The starting design was a 64-residue minibinder directed at a toxin-activating lysine-acyltransferase from Ruegeria, or possibly one domain of it.

Target: MVTWVEKKMTVMQNMNQHRDGEITAYSSNEGPSLISGSNSNAAGKYGENERFKCQQIGEICLVLSRSPHYARMPLRHLGERFLFPMSIGQGRIFKDRNGKPFGILSYAWLSDELSEKMRHQGPFELRPEDWNSGSNLWFMEFAAPYGGTRKMTRVMHDFVRDTFPDVQFVLAHRVKNQGRDIRVAKFHIIRN

Starting design: MVEELIQEGFEVVYELAQSGKDYTKDIYGLLDKMAEISDSKELTEEEKVEALRNLIKEYRAKLN

Structure prediction before any mutation:
């Protein structure tokens, strides 16, 4: 029996080696490391890899520039909420067919302990080591300033369905009542 | 006002990234400096606005 940990490690390795094994308009165009030198031979040796990382950073910034919520975010959080997850392959920039970025997702694999804490205590900042600490898939940050919430829900669902074959559901905090309530939502992945 | 200048700074980061030139150090530098100014507990709002405007002007001057 292949354990969840072993399957997760295989998916993470594939994302790093093959630029997210999915070949769709959802690809972030292959750049695993934006801030950290996760592959020192690629990051420090190849200036083109650094330009690819900077292209991803620029695309993230473009989407965030249209989001009033993230313009109010303390900027020290940009690295930990978007750039670090991108650097470990746990982020996705969604692009339309013209290559225009329209959405950003960062996600974490949380331990049972951190997942329960996240469910009951609301959102809190993850340390770098927390982002890949277990088997519970959480959407951590999501920006889609151009509207189309139903389309973006579909896009994110299909991303998980196609990328993580053993995942049954994803957890996230959902804002209700015009930002006054934050609730935990469970999104089931529909296969078939 | 600070919020609007942060949005403008993000746009400059994108422009640098799309320029076709290697602005890697400038992109990281701009973001780090924006964070230092925006997140400062020592600067007043007025000082943040002026510092961000000057920073954006500096980095825009690097574009063709």
């Amino acid at each position: 029996m292949v354990t969840w940990v072993e399957k997760k490690m295989t998916v993470m390795q594939n994302m790093n080696q093959h630029r997210d094994g999915e070949i769709t308009a959802y690809s972030s165009n292959e750049g695993p490391s934006l801030i950290s030198g996760s592959n020192s031979n690629a990051a420090g040796k190849y200036g083109e890899n650094e330009r690819f990382k900077c292209q991803q950073i620029g695309e993230i910034c473009l989407v965030l520039s249209r989001s009033p919520h993230y313009a109010r975010m303390p900027l020290r959080h940009l690295g930990e909420r978007f750039l670090f997850p991108m650097s470990i392959g746990q982020g996705r920039i969604f692009k339309d067919r013209n290559g225009k970025p329209f959405g950003i997702l960062s996600y974490a694999w949380l331990s049972d302990e951190l997942s329960e804490k996240m469910r009951h205590q609301g959102p809190f900042e993850l340390r770098p080591e927390d982002w890949n600490s277990g088997s519970n898939l959480w959407f951590m940050e999501f920006a889609a300033p151009y509207g189309g919430t139903r389309k973006m829900t579909r896009v994110m669902h299909d991303f998980v369905r196609d990328t993580f074959p053993d995942v049954q559901f994803v957890l996230a905090h959902r804002v209700k009542n015009q930002g006054r309530d934050i609730r935990v939502a469970k999104f089931h992945i529909i296969r078939n | 006002m600070v919020e609007e200048l942060i949005q403008e700074g993000f746009e400059v980061v994108y422009e640098l990234a799309q320029s076709g030139k290697d602005y890697t150090k400038d992109i990281y530098g701009l973001l780090d400096k924006m964070a230092e100014i925006s997140d400062s507990k020592e600067l007043t709002e007025e000082e943040k606005v002026e510092a961000l405007r000057n920073l954006i002007k500096e980095y825009r001057a690097k574009l063709n």

Two binder helices lay against a largely helical site. The first covered the target's G58 to R66, with its E3 reaching the target's R72. The second ran from the target's C54 to L75 and R76, and both helices leaned on L75. All structures and outcomes here are model predictions, untested by experiment.

## Variant 1: I6L, F10L

In the first helix, I6 touched the target's L75, and F10 lay against its C61, L64, S65 and L75. The doubly replaced binder seemed, in the model, to bind about as strongly as the start, which remained the working design. L6 only grazed the target's L75, while L10 kept C61, L64 and S65. The binder's E3 lost its salt bridge and Q7 its hydrogen bond, but a new salt bridge from D39 to the target's R76 may have compensated.

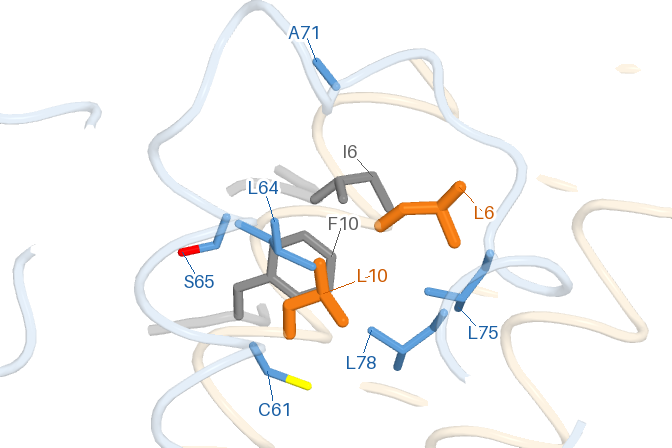
F10L and I6L near the target's C61, L64, S65 and L75, with old side chains gray, new ones orange and target residues blue. Dashes in these pictures mark polar contacts in a single prediction; the text goes by what most predictions agree on, which may be fewer bonds.

## Variant 2: I6L, A17L, Y28K, G29D

I6 met the target's L75 and Y28 its C54 and I57, whereas A17 skimmed the surface and G29 had no lasting partner. According to the prediction, these replacements made the binder far worse at holding the target. No reliable pose emerged. Trading an aromatic ring for a charge beside nonpolar residues was one plausible cost.

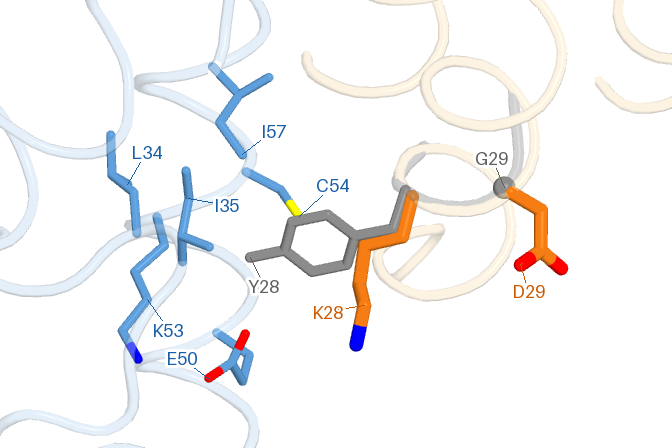
Y28K and G29D, overlaid on the earlier pose, near the target's E50, C54 and I57.

## Variant 3: E11W, D39V

E11 formed a salt bridge with the target's R66. D39, in the second helix, touched the target's P74 and L75 and hydrogen-bonded to the backbone of L75 and R76. Much weaker binding was expected of this variant. W11 settled against the target's L62 and R66, but V39 made no stable contact. A valine side chain cannot accept hydrogen bonds, so an anchor was probably lost.

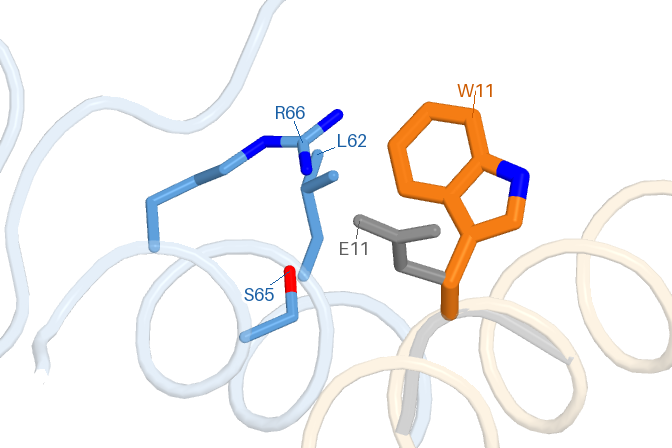
E11W by the target's L62, S65 and R66, with the old binder overlaid on the new pose.

## Variant 4: D22Q, D32N

D22, in the loop between the helices, touched the target's R51, while D32 had no regular partner. Predicted affinity rose, and this variant became the working design. Neither amide engaged the target, and the binder's Y28 left the target's C54. Two negative charges were gone, but the contacts did not explain the gain.

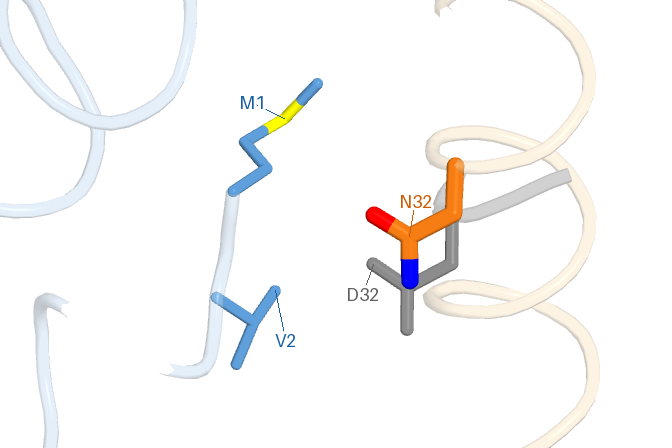
D32N with the target's M1 and V2.

## Variant 5: F10L, Y14H, I27L, D39Q

Besides F10 and the anchoring D39, this variant replaced Y14, which covered the target's G58, E59 and L62, and I27, which met its C54. It appeared in the model to bind far less strongly than the working design. Its placement was uncertain. Leucine had been tolerated at position 10, so the smaller ring at 14 or the lost charge at 39 seemed more suspect.

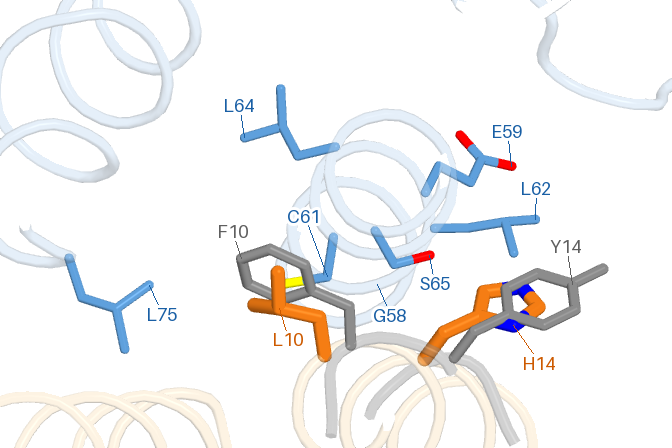
F10L and Y14H near the target's G58, C61, L62 and L64.

## Variant 6: F10Q, Y14K, T24H, D39F

F10 and Y14 lay along the target's G58 to S65 stretch, T24 met its C54, and D39 held its backbone. The prediction made this binder far worse at holding the target. It found no dependable pose. The replacements probably inverted the chemistry, putting polar groups on a packing surface and a nonpolar ring at a hydrogen-bonding site.

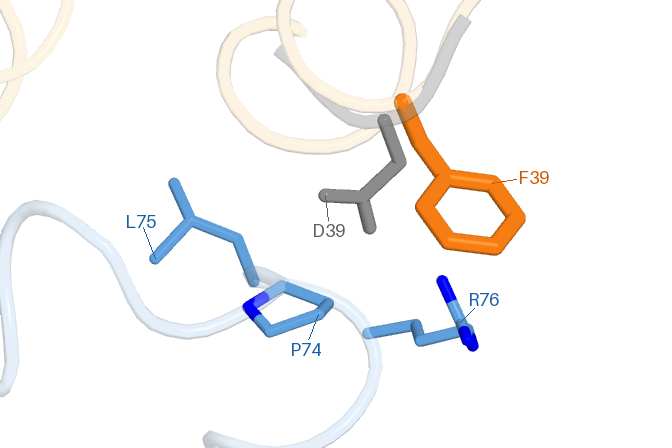
D39F, overlaid on the earlier pose, beside the target's P74, L75 and R76.

## Variant 7: F10T, E11D

F10 filled the patch around the target's C61 and L64, while E11 now only brushed S65 and R66. Binding was expected to be much weaker. The model could not place the binder with confidence. Threonine may have been too short for the patch, and both new residues generally suit helices less well.

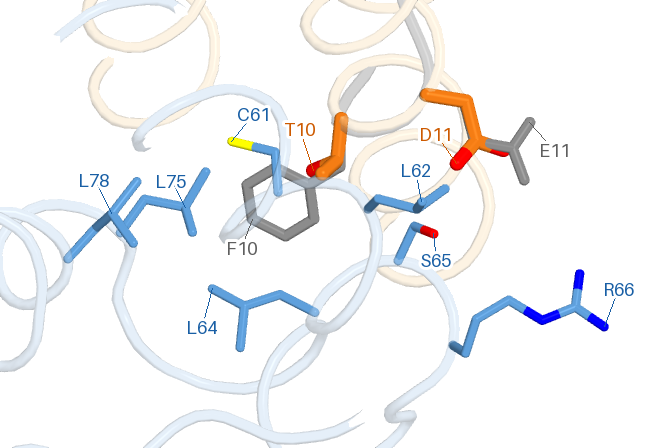
F10T and E11D, overlaid on the earlier pose, near the target's C61, L64, S65 and R66.

## Variant 8: I6F, V13L, Y28V, N32G

I6, V13 and Y28 rested on the target's L75, C61 and I57 respectively, and N32 had no steady partner. Computed affinity fell sharply. No convincing complex formed. Larger residues may have crowded the first helix, while valine offered less surface and glycine could have loosened the second.

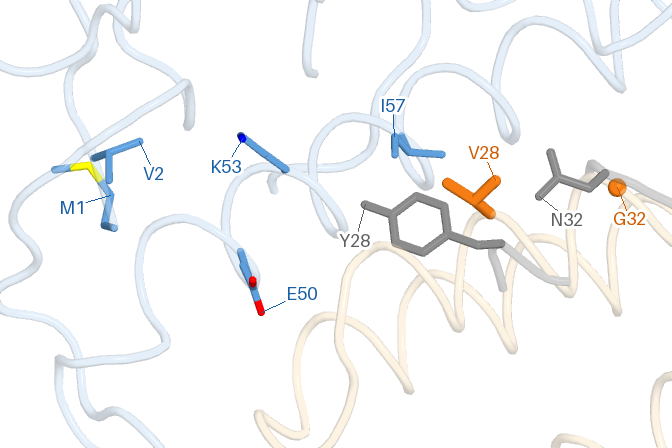
Y28V and N32G near the target's M1, V2, E50 and I57.

## Variant 9: I6W, Y14S

I6 sat against the target's L75, and Y14 spread over its G58, E59 and L62. This variant seemed to bind far less strongly in the model. Its pose was unresolved. Tryptophan may have been too bulky, and serine could hardly cover what the tyrosine ring had.

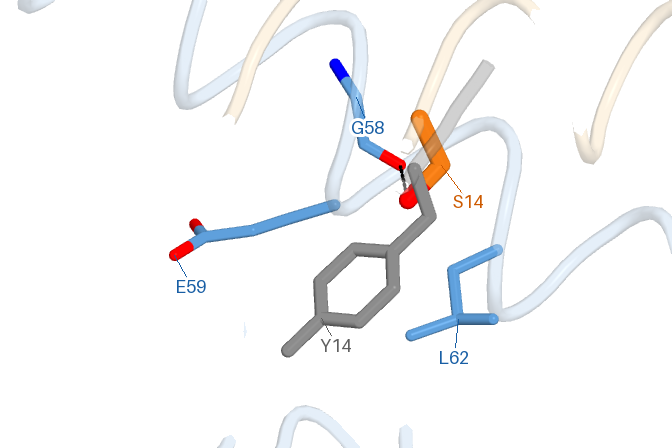
Y14S facing the target's G58, E59 and L62.

## Variant 10: E3R, V13I, Y28V, L31K

E3 touched the target's A71 and R72, V13 its C61, Y28 its I57, and L31 its C61 and L78. By prediction, the binder became far worse at holding the target. No trustworthy arrangement was found. Arginine facing arginine and lysine in a nonpolar patch were both likely liabilities.

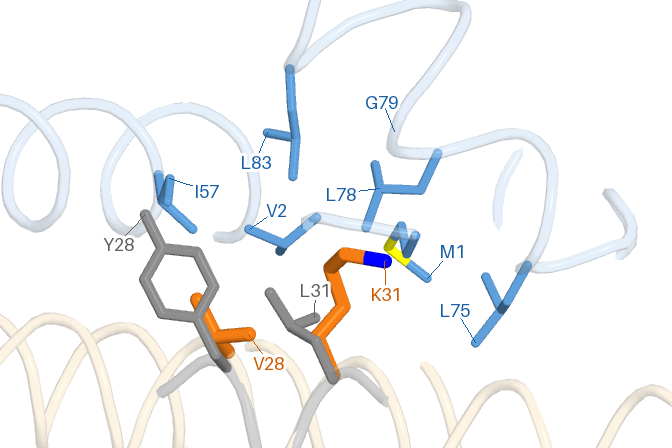
Y28V and L31K, overlaid on the earlier pose, near the target's I57, L75 and L78.

## Variant 11: F10L, T24P

F10 occupied the patch by the target's C61, and T24, early in the second helix, touched the target's C54. Much weaker binding was expected. L10 kept the target's C61, L64 and S65, and P24 reached E50 as well as C54, but the binder's D39 stopped resting on L75. These modest changes explained little, though proline may have strained the helix.

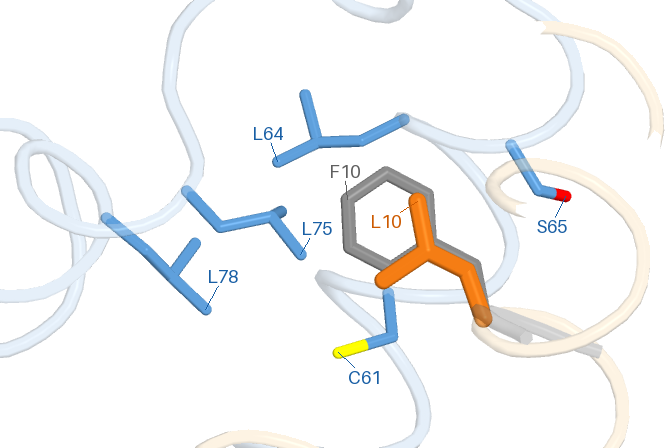
F10L among the target's C61, L64, S65 and L75.

## Variant 12: Q7K, F10L, V13A, A35E

Q7 hydrogen-bonded to the backbone of the target's S65, F10 and V13 shared its C61, and A35 touched its L75. Predicted affinity dropped steeply. The binder shifted: K7 lacked the hydrogen bond, L10 missed the target's L64, and A13 still met C61. E35 bonded to the target's R76 backbone, while the binder's D39 lost its bond to L75. The new contacts apparently did not make up for the old.

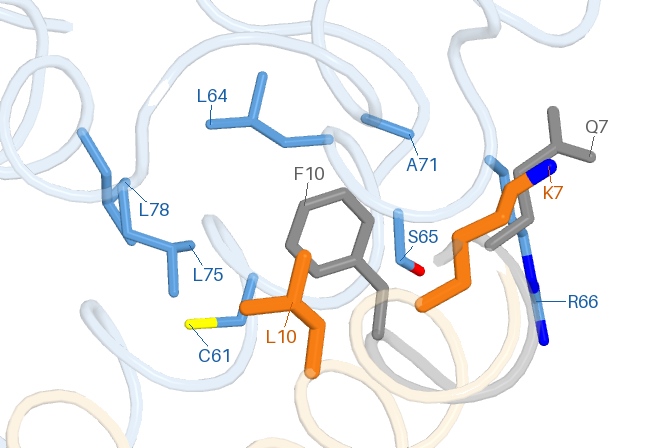
F10L and Q7K near the target's C61, S65 and A71.

## Variant 13: L31G, D39L

L31 lay on the target's C61 and L78, and D39 held the backbone of its L75 and R76. In the model, this variant appeared to bind far less strongly. It had no well-defined pose. Glycine presumably left a hollow, and leucine could not supply the aspartate's hydrogen bonds.

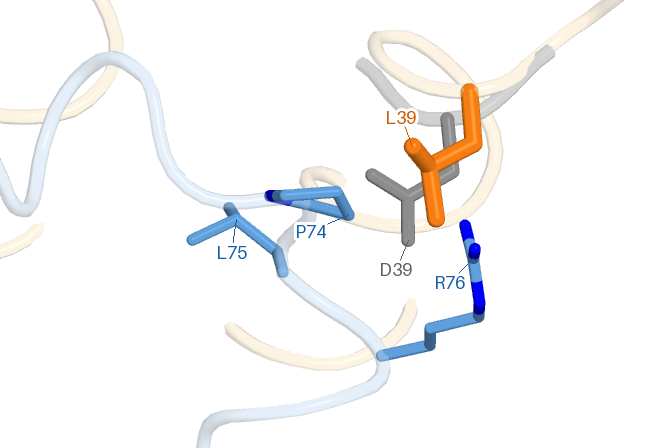
D39L, overlaid on the earlier pose, beside the target's P74, L75 and R76.

## Variant 14: Y14V, M34F

Y14 covered the target's G58, E59 and L62, and M34 leaned on its L75. According to the prediction, the pair made the binder far worse at holding the target. The docking was uncertain. Valine probably lacked tyrosine's reach, and a rigid ring may have fitted less readily than flexible methionine.

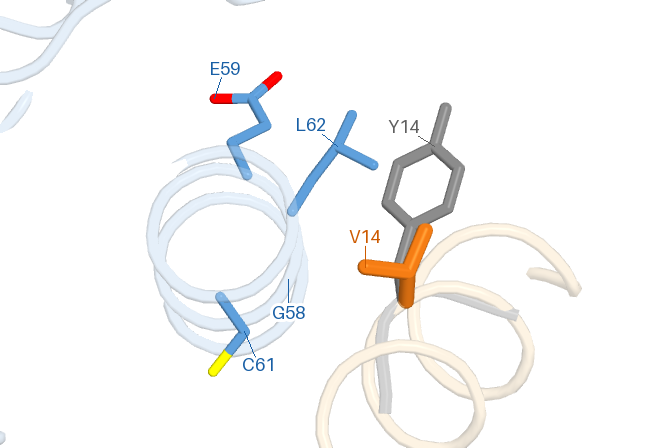
Y14V facing the target's G58, E59, C61 and L62.

## Variant 15: F10L, Q22D, D39E, E42K

F10 and D39 held their usual sites near the target's C61 and R76, while the loop residues Q22 and E42 had no lasting partners. Stronger binding was expected, and this became the working design. E39 kept the backbone hydrogen bonds and added a salt bridge to the target's R76, and the restored D22 touched R51 again. L10 met the target's C61 and S65, and K42 stayed free. Glutamate's longer reach plausibly helped, although its effect was not isolated.

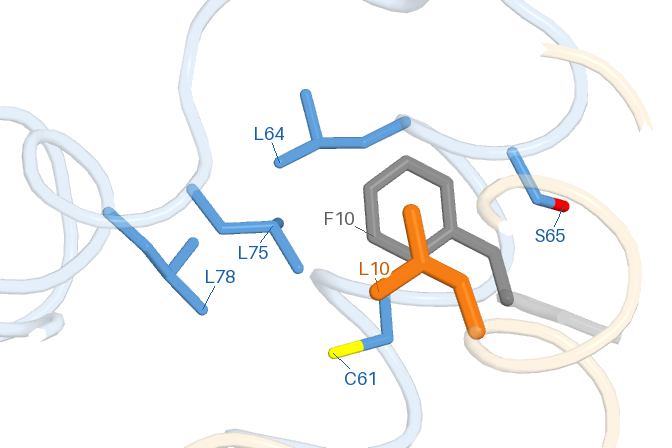
F10L beside the target's C61, L64, S65 and L75.

## Variant 16: I6V, E11A

I6 touched the target's L75, and E11 was again paired with its R66. Computed affinity rose, and both replacements entered the working design. V6 kept the contact with the target's L75, while A11 merely brushed S65. The binder's Q7 gained a hydrogen bond to the target's S67 backbone, and E39 reached P74. Smaller side chains may have let the helix seat better, outweighing the lost salt bridge.

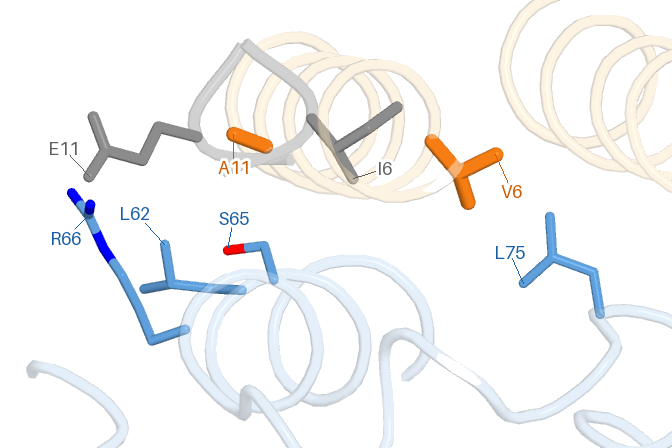
E11A and I6V near the target's S65, R66 and L75.

## Variant 17: V6L, V13I

V6 rested on the target's L75 and V13 on its C61. This variant seemed, by prediction, to bind far less strongly. No reliable pose remained. Each residue grew by just one carbon, and because leucine had once been tolerated at position 6, crowding at 13 was the likelier cause.

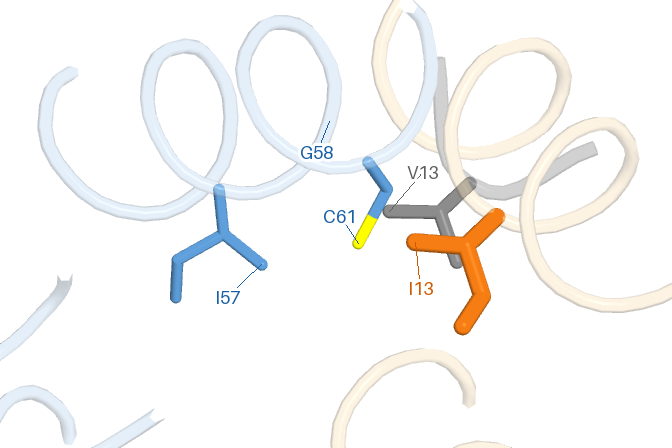
V13I near the target's I57, G58 and C61.

## Variant 18: V6R, L31V

V6 met the target's L75, and L31 its L78. The prediction made this binder far worse at holding the target. The pose moved, leaving R6 without a stable partner and V31 just skimming the target's G58. The binder's M34 and A35 left L75, and Q7 lost its bond to S67. A charge and a shortened side chain together probably undid the nonpolar fit.

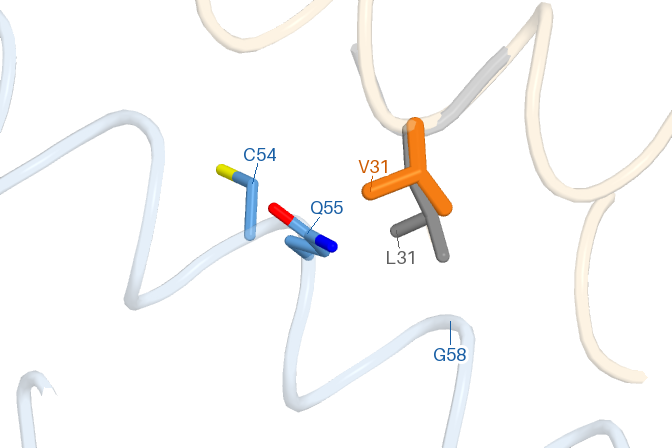
L31V near the target's C54, Q55 and G58, with the old binder overlaid on the new pose.

## What the predictions favored

Variant 16 was the best overall, with a confidently modelled interface and far stronger predicted binding than the start. It carried I6V, F10L, E11A, D32N, D39E and E42K.

Final design: MVEELVQEGLAVVYELAQSGKDYTKDIYGLLNKMAEISESKKLTEEEKVEALRNLIKEYRAKLN

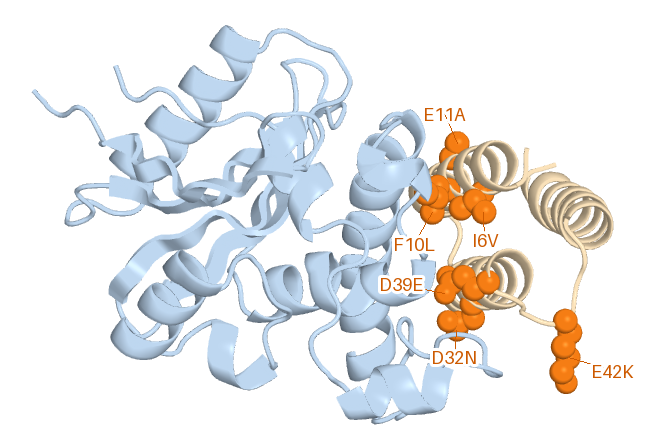
The final complex, with the target pale blue, the binder pale orange and side chains that differ from the start as orange spheres.

Because replacements always came in groups, preferences at single positions remained inferences. The predictions favored a snug nonpolar center: the binder's V6, M34 and A35 around the target's L75, L10 and V13 on its C61, and L31 on its L78. The binder's Y14 and Y28 supplied broad rings over the target's G58 to L62 and C54 to I57, and every variant replacing either fared badly.

At the edges, the model favored the binder's Q7 bonding to the target's S65 and S67 backbone, E3 pairing with its R72, and above all an acid at position 39 holding the backbone of its L75 and R76. Alanine sufficed at position 11. The choices to avoid, as predicted, were aromatic or charged residues at 6, any change of size at 13, polar residues at 10, shorter or charged ones at 31, proline at 24 and loss of the acid at 39.